The target was a type II toxin-antitoxin system HicB family antitoxin from a Chloroflexota bacterium.

Target sequence: MNPQHYSMLIQWDDEDNIYIVSIPELKLKTHGKTYDEAVKNALEVIELWLEVATSDGRPIPPPQKYVA

Starting minibinder sequence: SLKEIIELLTELLELIESGRNDVYFFRAIFKILKLVKSLSGEDKEIKNMVKSLLKIMIDYIEKNPDGEFDEEFEEKVEEAIEEIEEKIEEALEN

All structures and effects described here were predicted by computation and have not been verified by experiment.

## Variant 1: K55L and E62K

Binder Lys55 and Glu62, in helix 3, had no assignable contacts because the starting design could not be placed reliably on the target. The variant was predicted to bind about as tightly as the start. Its placement remained uncertain, and neither substitution was kept.

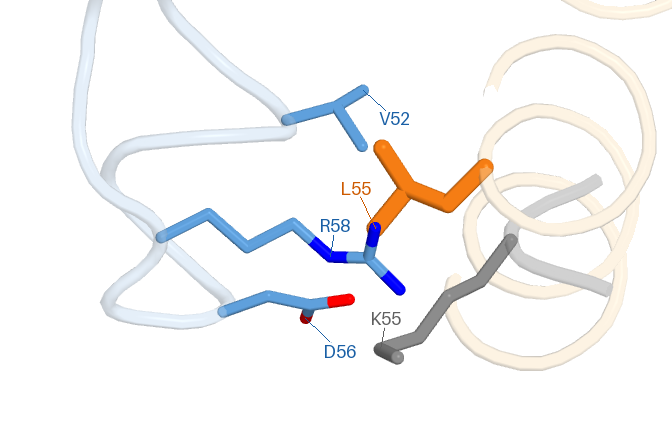
K55L near target Val52, Asp56 and Arg58, with the old side chain gray, the new one orange and target residues blue. Dashes in these pictures mark polar contacts in a single prediction; the text goes by what most predictions agree on, which may be fewer bonds.

## Variant 2: L33F and I58Y

Aromatic rings replaced binder Leu33 in helix 2 and Ile58 in helix 3. Carrying both, the binder was predicted to be no different from the start, which was retained. No definite binding mode emerged.

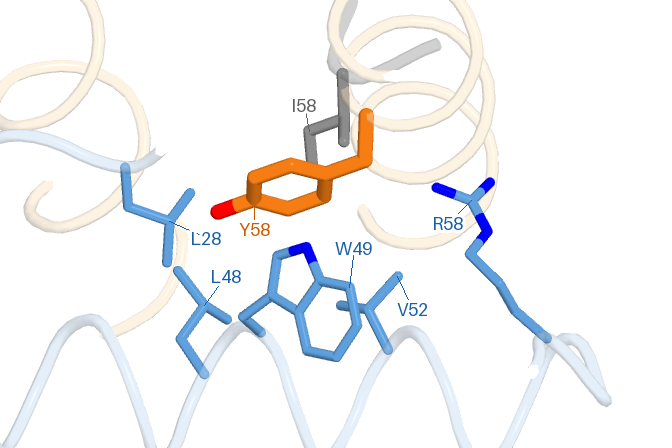
I58Y near target Leu28, Trp49 and Arg58.

## Variant 3: Y24P and F30V

Binder helix 2 lost the rings of Tyr24 and Phe30. With these substitutions introduced, binding was expected to stay about the same. The complex was still unresolved, and the start remained the best design so far.

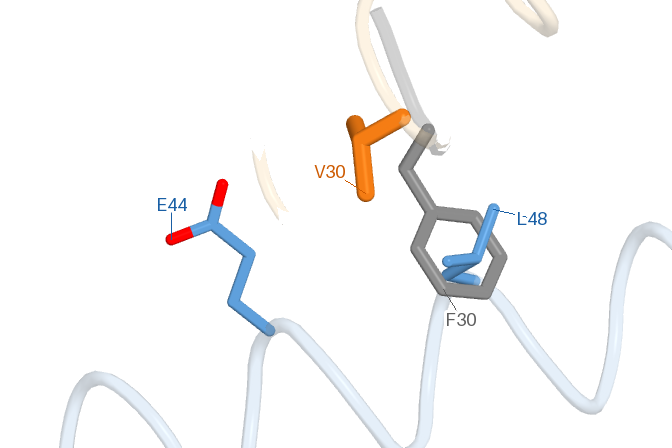
F30V near target Glu44 and Leu48, with the old binder overlaid on the new pose.

## Variant 4: F26I and K37A

Binder Phe26 and Lys37, in helix 2, gave way to smaller aliphatic residues. The modelled complex was less tight than that of the start, and the pair was dropped. Neither design had dependable contacts to explain the difference.

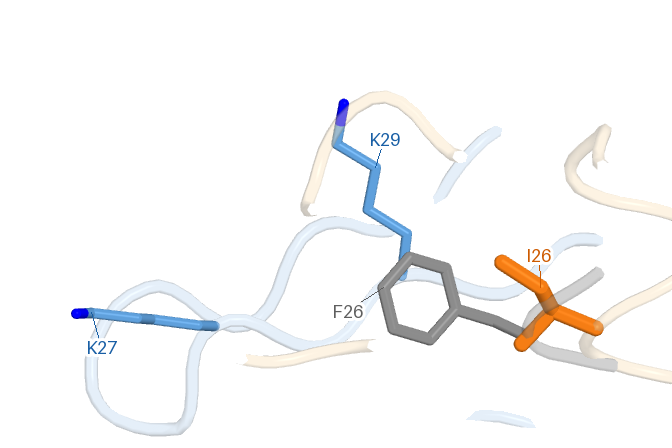
F26I near target Lys27 and Lys29.

## Variant 5: R27N and K34E

In binder helix 2, Arg27 lost its charge and Lys34 had its charge reversed. The resulting binder was predicted to be about as strong as the start. It too lacked a clear placement and was set aside.

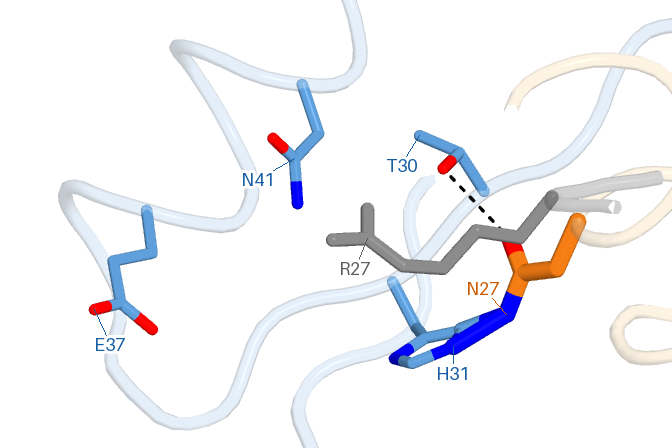
R27N near target Thr30, His31, Glu37 and Asn41.

## Variant 6: F30Y and K37R

Binder Phe30 gained a hydroxyl and Lys37 became arginine, two turns apart on helix 2. With both introduced, predicted binding improved greatly, making this the best design so far.

The binder now had a well-defined position. Its Tyr30 lay against target Asn41, Glu44, Val45 and Leu48 and hydrogen-bonded to Glu44. Its Arg37 formed salt bridges with target Glu47 and Glu51 and also touched Leu48. Each side chain paired a nonpolar body with a polar tip, plausibly suiting a target helix where glutamates border hydrophobic residues. Their separate contributions were not isolated.

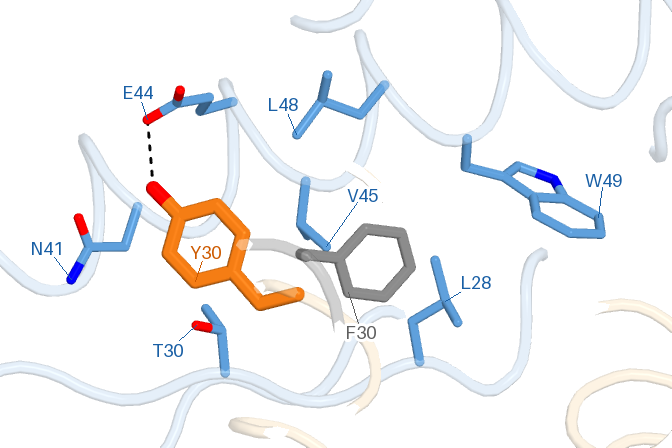
F30Y near target Asn41, Glu44, Val45 and Leu48.

## Variant 7: D22S and K34Y

In binder helix 2, Asp22 had formed a salt bridge with target Lys29, and Lys34 had rested against target Leu48. The variant complex was predicted to be far less tight than that of variant 6.

Binder Ser22 made no lasting contact, while Tyr34 touched target Leu48 and Glu51. The binder shifted, its Arg20 gaining a salt bridge to target Asp16 and its Tyr30 losing the hydrogen bond to target Glu44. The lost polar pairings probably outweighed the gains.

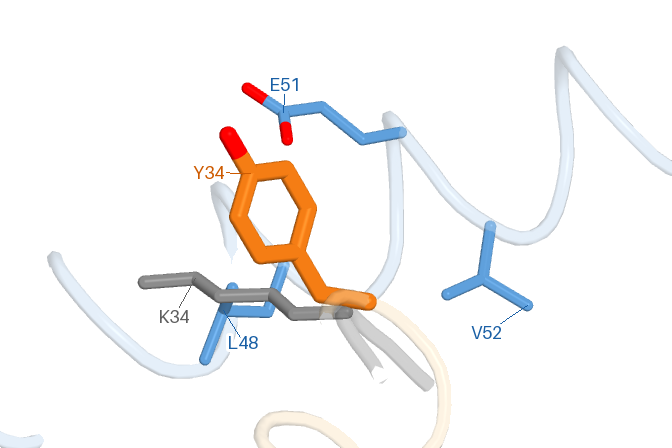
K34Y near target Leu48, Glu51 and Val52, with the old binder overlaid on the new pose.

## Variant 8: R27V and K51R

Binder Arg27 had touched target His31, while Lys51, in helix 3, had made a hydrogen bond to target Ser55 and a salt bridge to Asp56. Carrying both substitutions, the binder was predicted to be far weaker than variant 6. It could no longer be placed reliably, so keeping a positive charge at position 51 was insufficient in this combination.

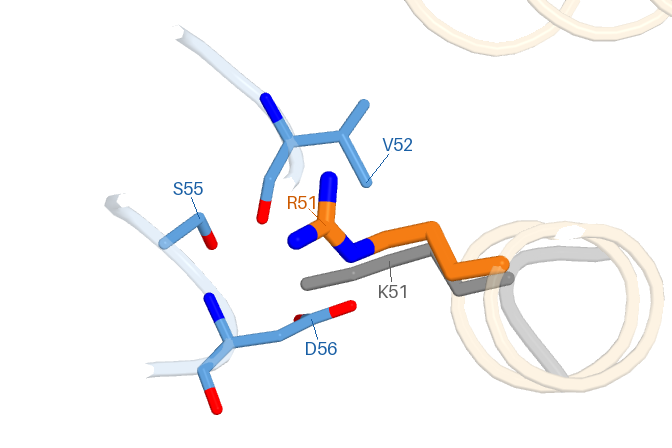
K51R near target Val52, Ser55 and Asp56, with the variant overlaid on the earlier pose.

## Variant 9: K34Y and L54Q

Binder Lys34 had contacted target Leu48, and Leu54, in helix 3, had met target Val52. With this pair introduced, binding was expected to weaken sharply relative to variant 6. The defined binding mode disappeared. Polar glutamine may have suited the valine poorly, although K34Y, shared with variant 7, was also suspect.

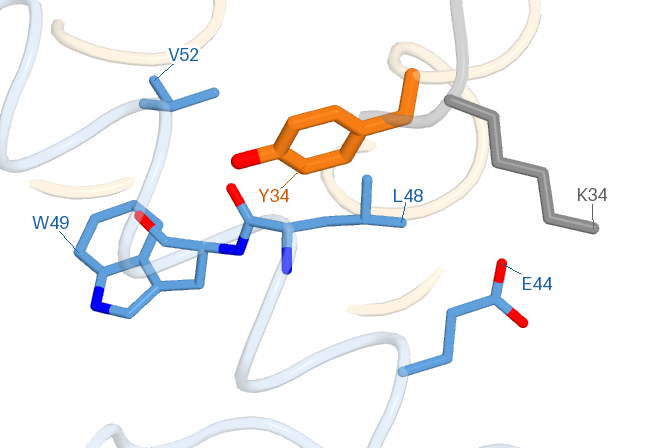
K34Y near target Glu44, Leu48 and Val52, with the variant overlaid on the earlier pose.

## Variant 10: K51L and I58Q

Binder Lys51 had engaged target Ser55 and Asp56, and binder Ile58 had lain against target Arg58. The computed complex was much less tight than that of variant 6, and its geometry became uncertain. Leucine could supply neither of the lysine's polar bonds, a likely cost, though the glutamine may also have contributed.

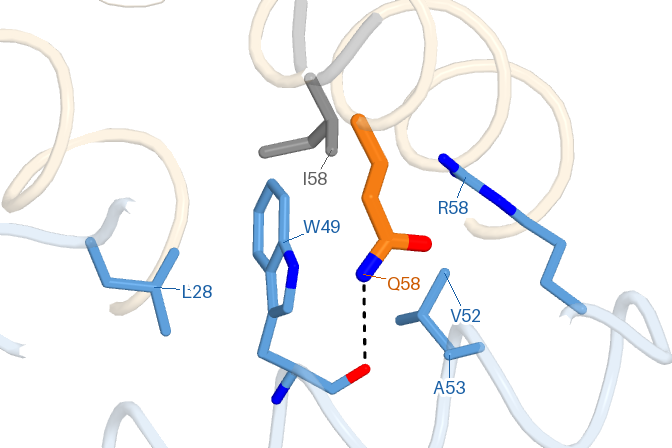
I58Q near target Trp49, Val52 and Arg58.

## Variant 11: L54Y and D59K

In binder helix 3, Leu54 had touched target Val52, and Asp59 had formed a salt bridge with target Arg58. Carrying these substitutions, the binder was predicted to be much weaker than variant 6.

Binder Tyr54 reached target Leu48, Trp49 and Val52, but Lys59 only grazed Arg58. The binder moved, its Lys55 pairing with target Asp56 and its Tyr30 losing the hydrogen bond to Glu44. Charge repulsion, displacement by the larger ring, or both may have outweighed the added contacts.

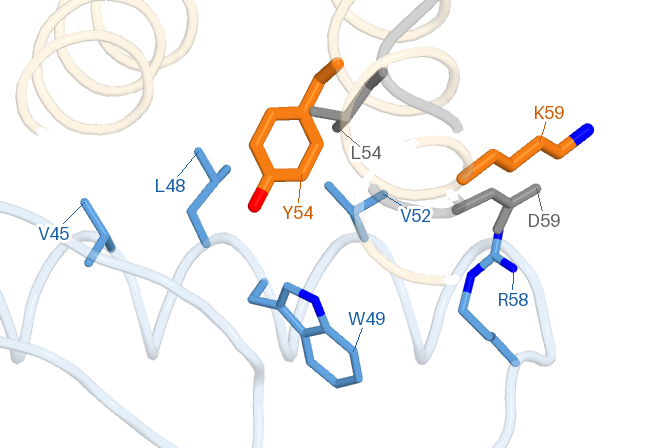
L54Y and D59K near target Leu48, Trp49, Val52 and Arg58.

## Variant 12: D22E and I58L

Binder Asp22 had paired with target Lys29, and binder Ile58 had contacted target Arg58. With both replaced, predicted binding stayed about the same, and variant 6 was retained. Binder Glu22 kept the salt bridge, while Leu58 touched target Trp49 as well as Arg58. Both positions apparently tolerated a new shape when their chemistry was preserved.

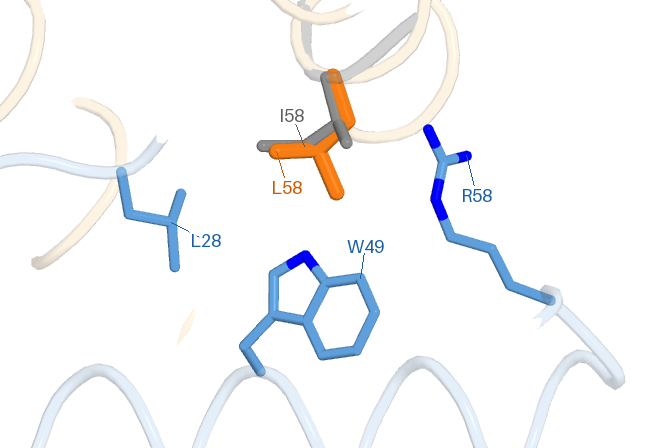
I58L near target Leu28, Trp49 and Arg58.

## Variant 13: L15V and V23M

Binder Leu15, in helix 1, had made no persistent target contact, while Val23, in helix 2, had touched target Ile18. The variant complex was predicted to be tighter than that of variant 6, and this became the best design so far.

Binder Met23 reached target Asp16 and His31 in addition to Ile18, whereas Val15 stayed out of steady contact. The longer, flexible methionine, spanning strand and loop residues, was the likelier source of the gain, though it was not tested alone.

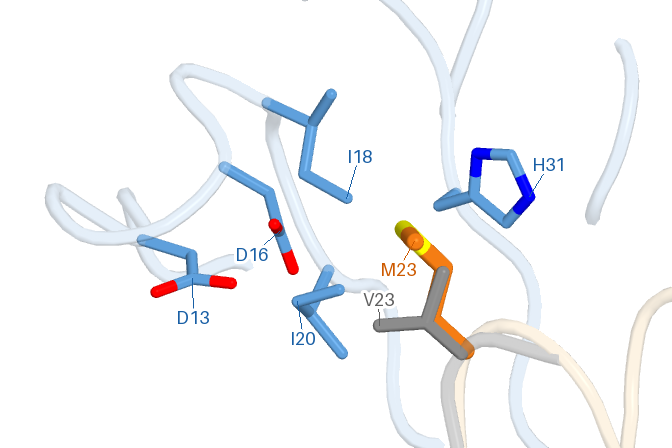
V23M near target Asp16, Ile18 and His31.

## Variant 14: Y30R and R37Q

Binder Tyr30 had hydrogen-bonded to target Glu44, binder Arg37 had bridged target Glu47 and Glu51, and both had touched Leu48. Carrying the replacements, the binder was predicted to be far weaker than variant 13. No reliable placement survived, suggesting that an arginine at position 30 could not make up for losing both the ring there and the charge at 37.

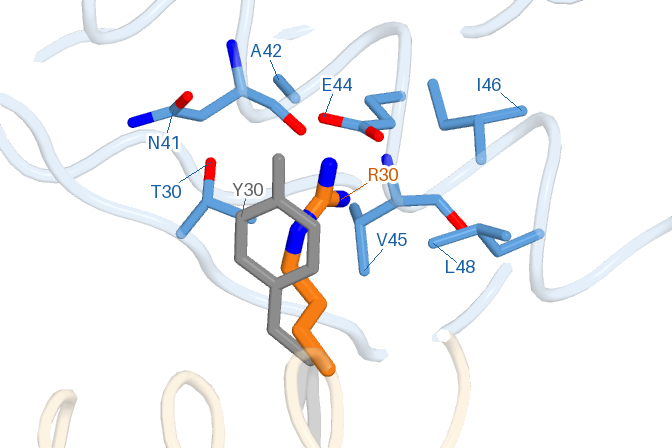
Y30R near target Asn41, Glu44, Val45 and Leu48, with the variant overlaid on the earlier pose.

## Variant 15: L33M and I61L

Binder Leu33 had sat against target Leu48 and Val52, and Ile61, in helix 3, against target Lys27. With these substitutions introduced, modelled binding fell far below that of variant 13.

Binder Met33 touched target Leu48 and Trp49, and Leu61 scarcely reached Lys27. Binder Asp22 lost target Lys29, while Met23 exchanged target Asp16 for Ile20, Lys29 and Thr30. Small changes in shape seemed to disturb distant parts of the interface.

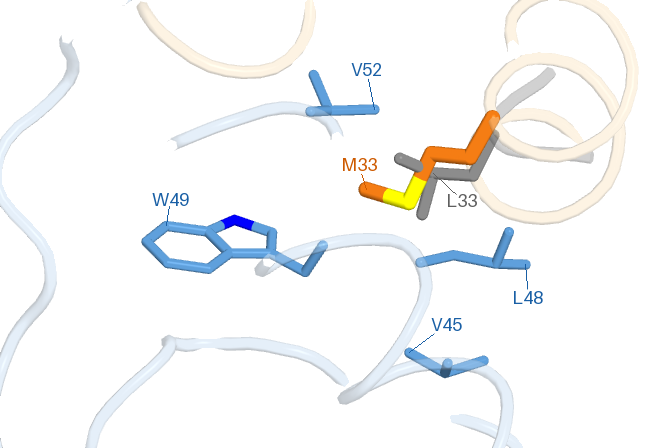
L33M near target Val45, Leu48, Trp49 and Val52.

## Variant 16: F26Y and L33M

Binder Phe26 had rested on target Leu28 and Lys29, and binder Leu33 on target Leu48 and Val52. The complex was predicted to be far less tight than that of variant 13.

Binder Tyr26 kept the same partners, but Met33 again left target Val52, touching Val45, Leu48 and Trp49. Binder Asp22 again parted from target Lys29, and Met23 from target Asp16. These losses probably mattered, but could not be assigned to one substitution.

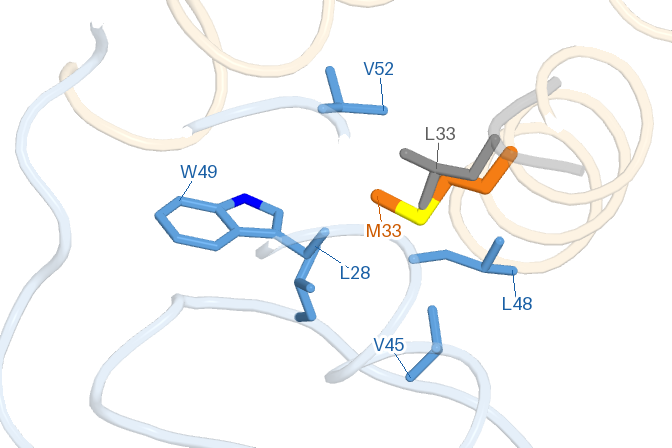
L33M near target Leu28, Val45, Leu48, Trp49 and Val52.

## Variant 17: F26Y and E62D

Binder Phe26 had contacted target Leu28 and Lys29, while Glu62 had made a backbone hydrogen bond with target Lys27 and a salt bridge with Arg58. Carrying this pair, the binder was expected to be far weaker than variant 13.

Both new residues kept those interactions, so local contacts did not explain the result. The links from binder Asp22 to target Lys29 and from Met23 to target Asp16 broke once more. The added hydroxyl, shared with variant 16, was a possible cause, although variant 15 lost the same links without it.

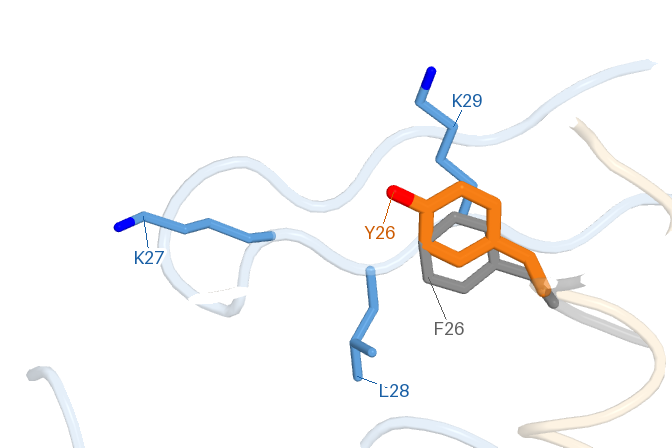
F26Y near target Lys27, Leu28 and Lys29.

## The final design

The best design overall was variant 13, carrying L15V, V23M, F30Y and K37R. It had a confidently modelled interface and was predicted to bind far better than the start.

Final sequence: SLKEIIELLTELLEVIESGRNDMYFFRAIYKILKLVRSLSGEDKEIKNMVKSLLKIMIDYIEKNPDGEFDEEFEEKVEEAIEEIEEKIEEALEN

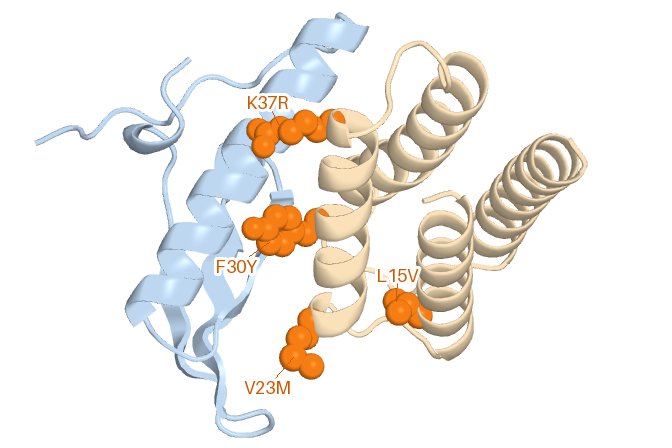
The final complex, with the target pale blue, the binder pale orange and side chains that differ from the start as orange spheres.

The predictions favored a binder that covered target Leu48 and Val52 while pairing with the surrounding charges. The largest gain came with tyrosine at binder position 30 and arginine at 37, which together engaged target Glu44, Glu47 and Glu51. Binder Leu33, Val36 and Leu54 supplied aliphatic contacts to Val52.

Along the target's strands, the favored binder had an acidic residue at 22 for target Lys29, methionine at 23 and phenylalanine at 26. In helix 3, it had lysine at 51 for target Ser55 and Asp56, and isoleucine at 61 for target Lys27. Isoleucine or leucine at binder position 58 and acidic residues at 59 and 62 surrounded target Arg58.

The predictions disfavored variants that removed or reversed these charges, put glutamine at binder position 54 or 58, or introduced tyrosine at 26, 34 or 54 or methionine at 33. Each of these changes came with a second substitution, so individual blame remained uncertain. Overall, added contacts were favored only where the existing salt bridges and hydrogen bonds survived.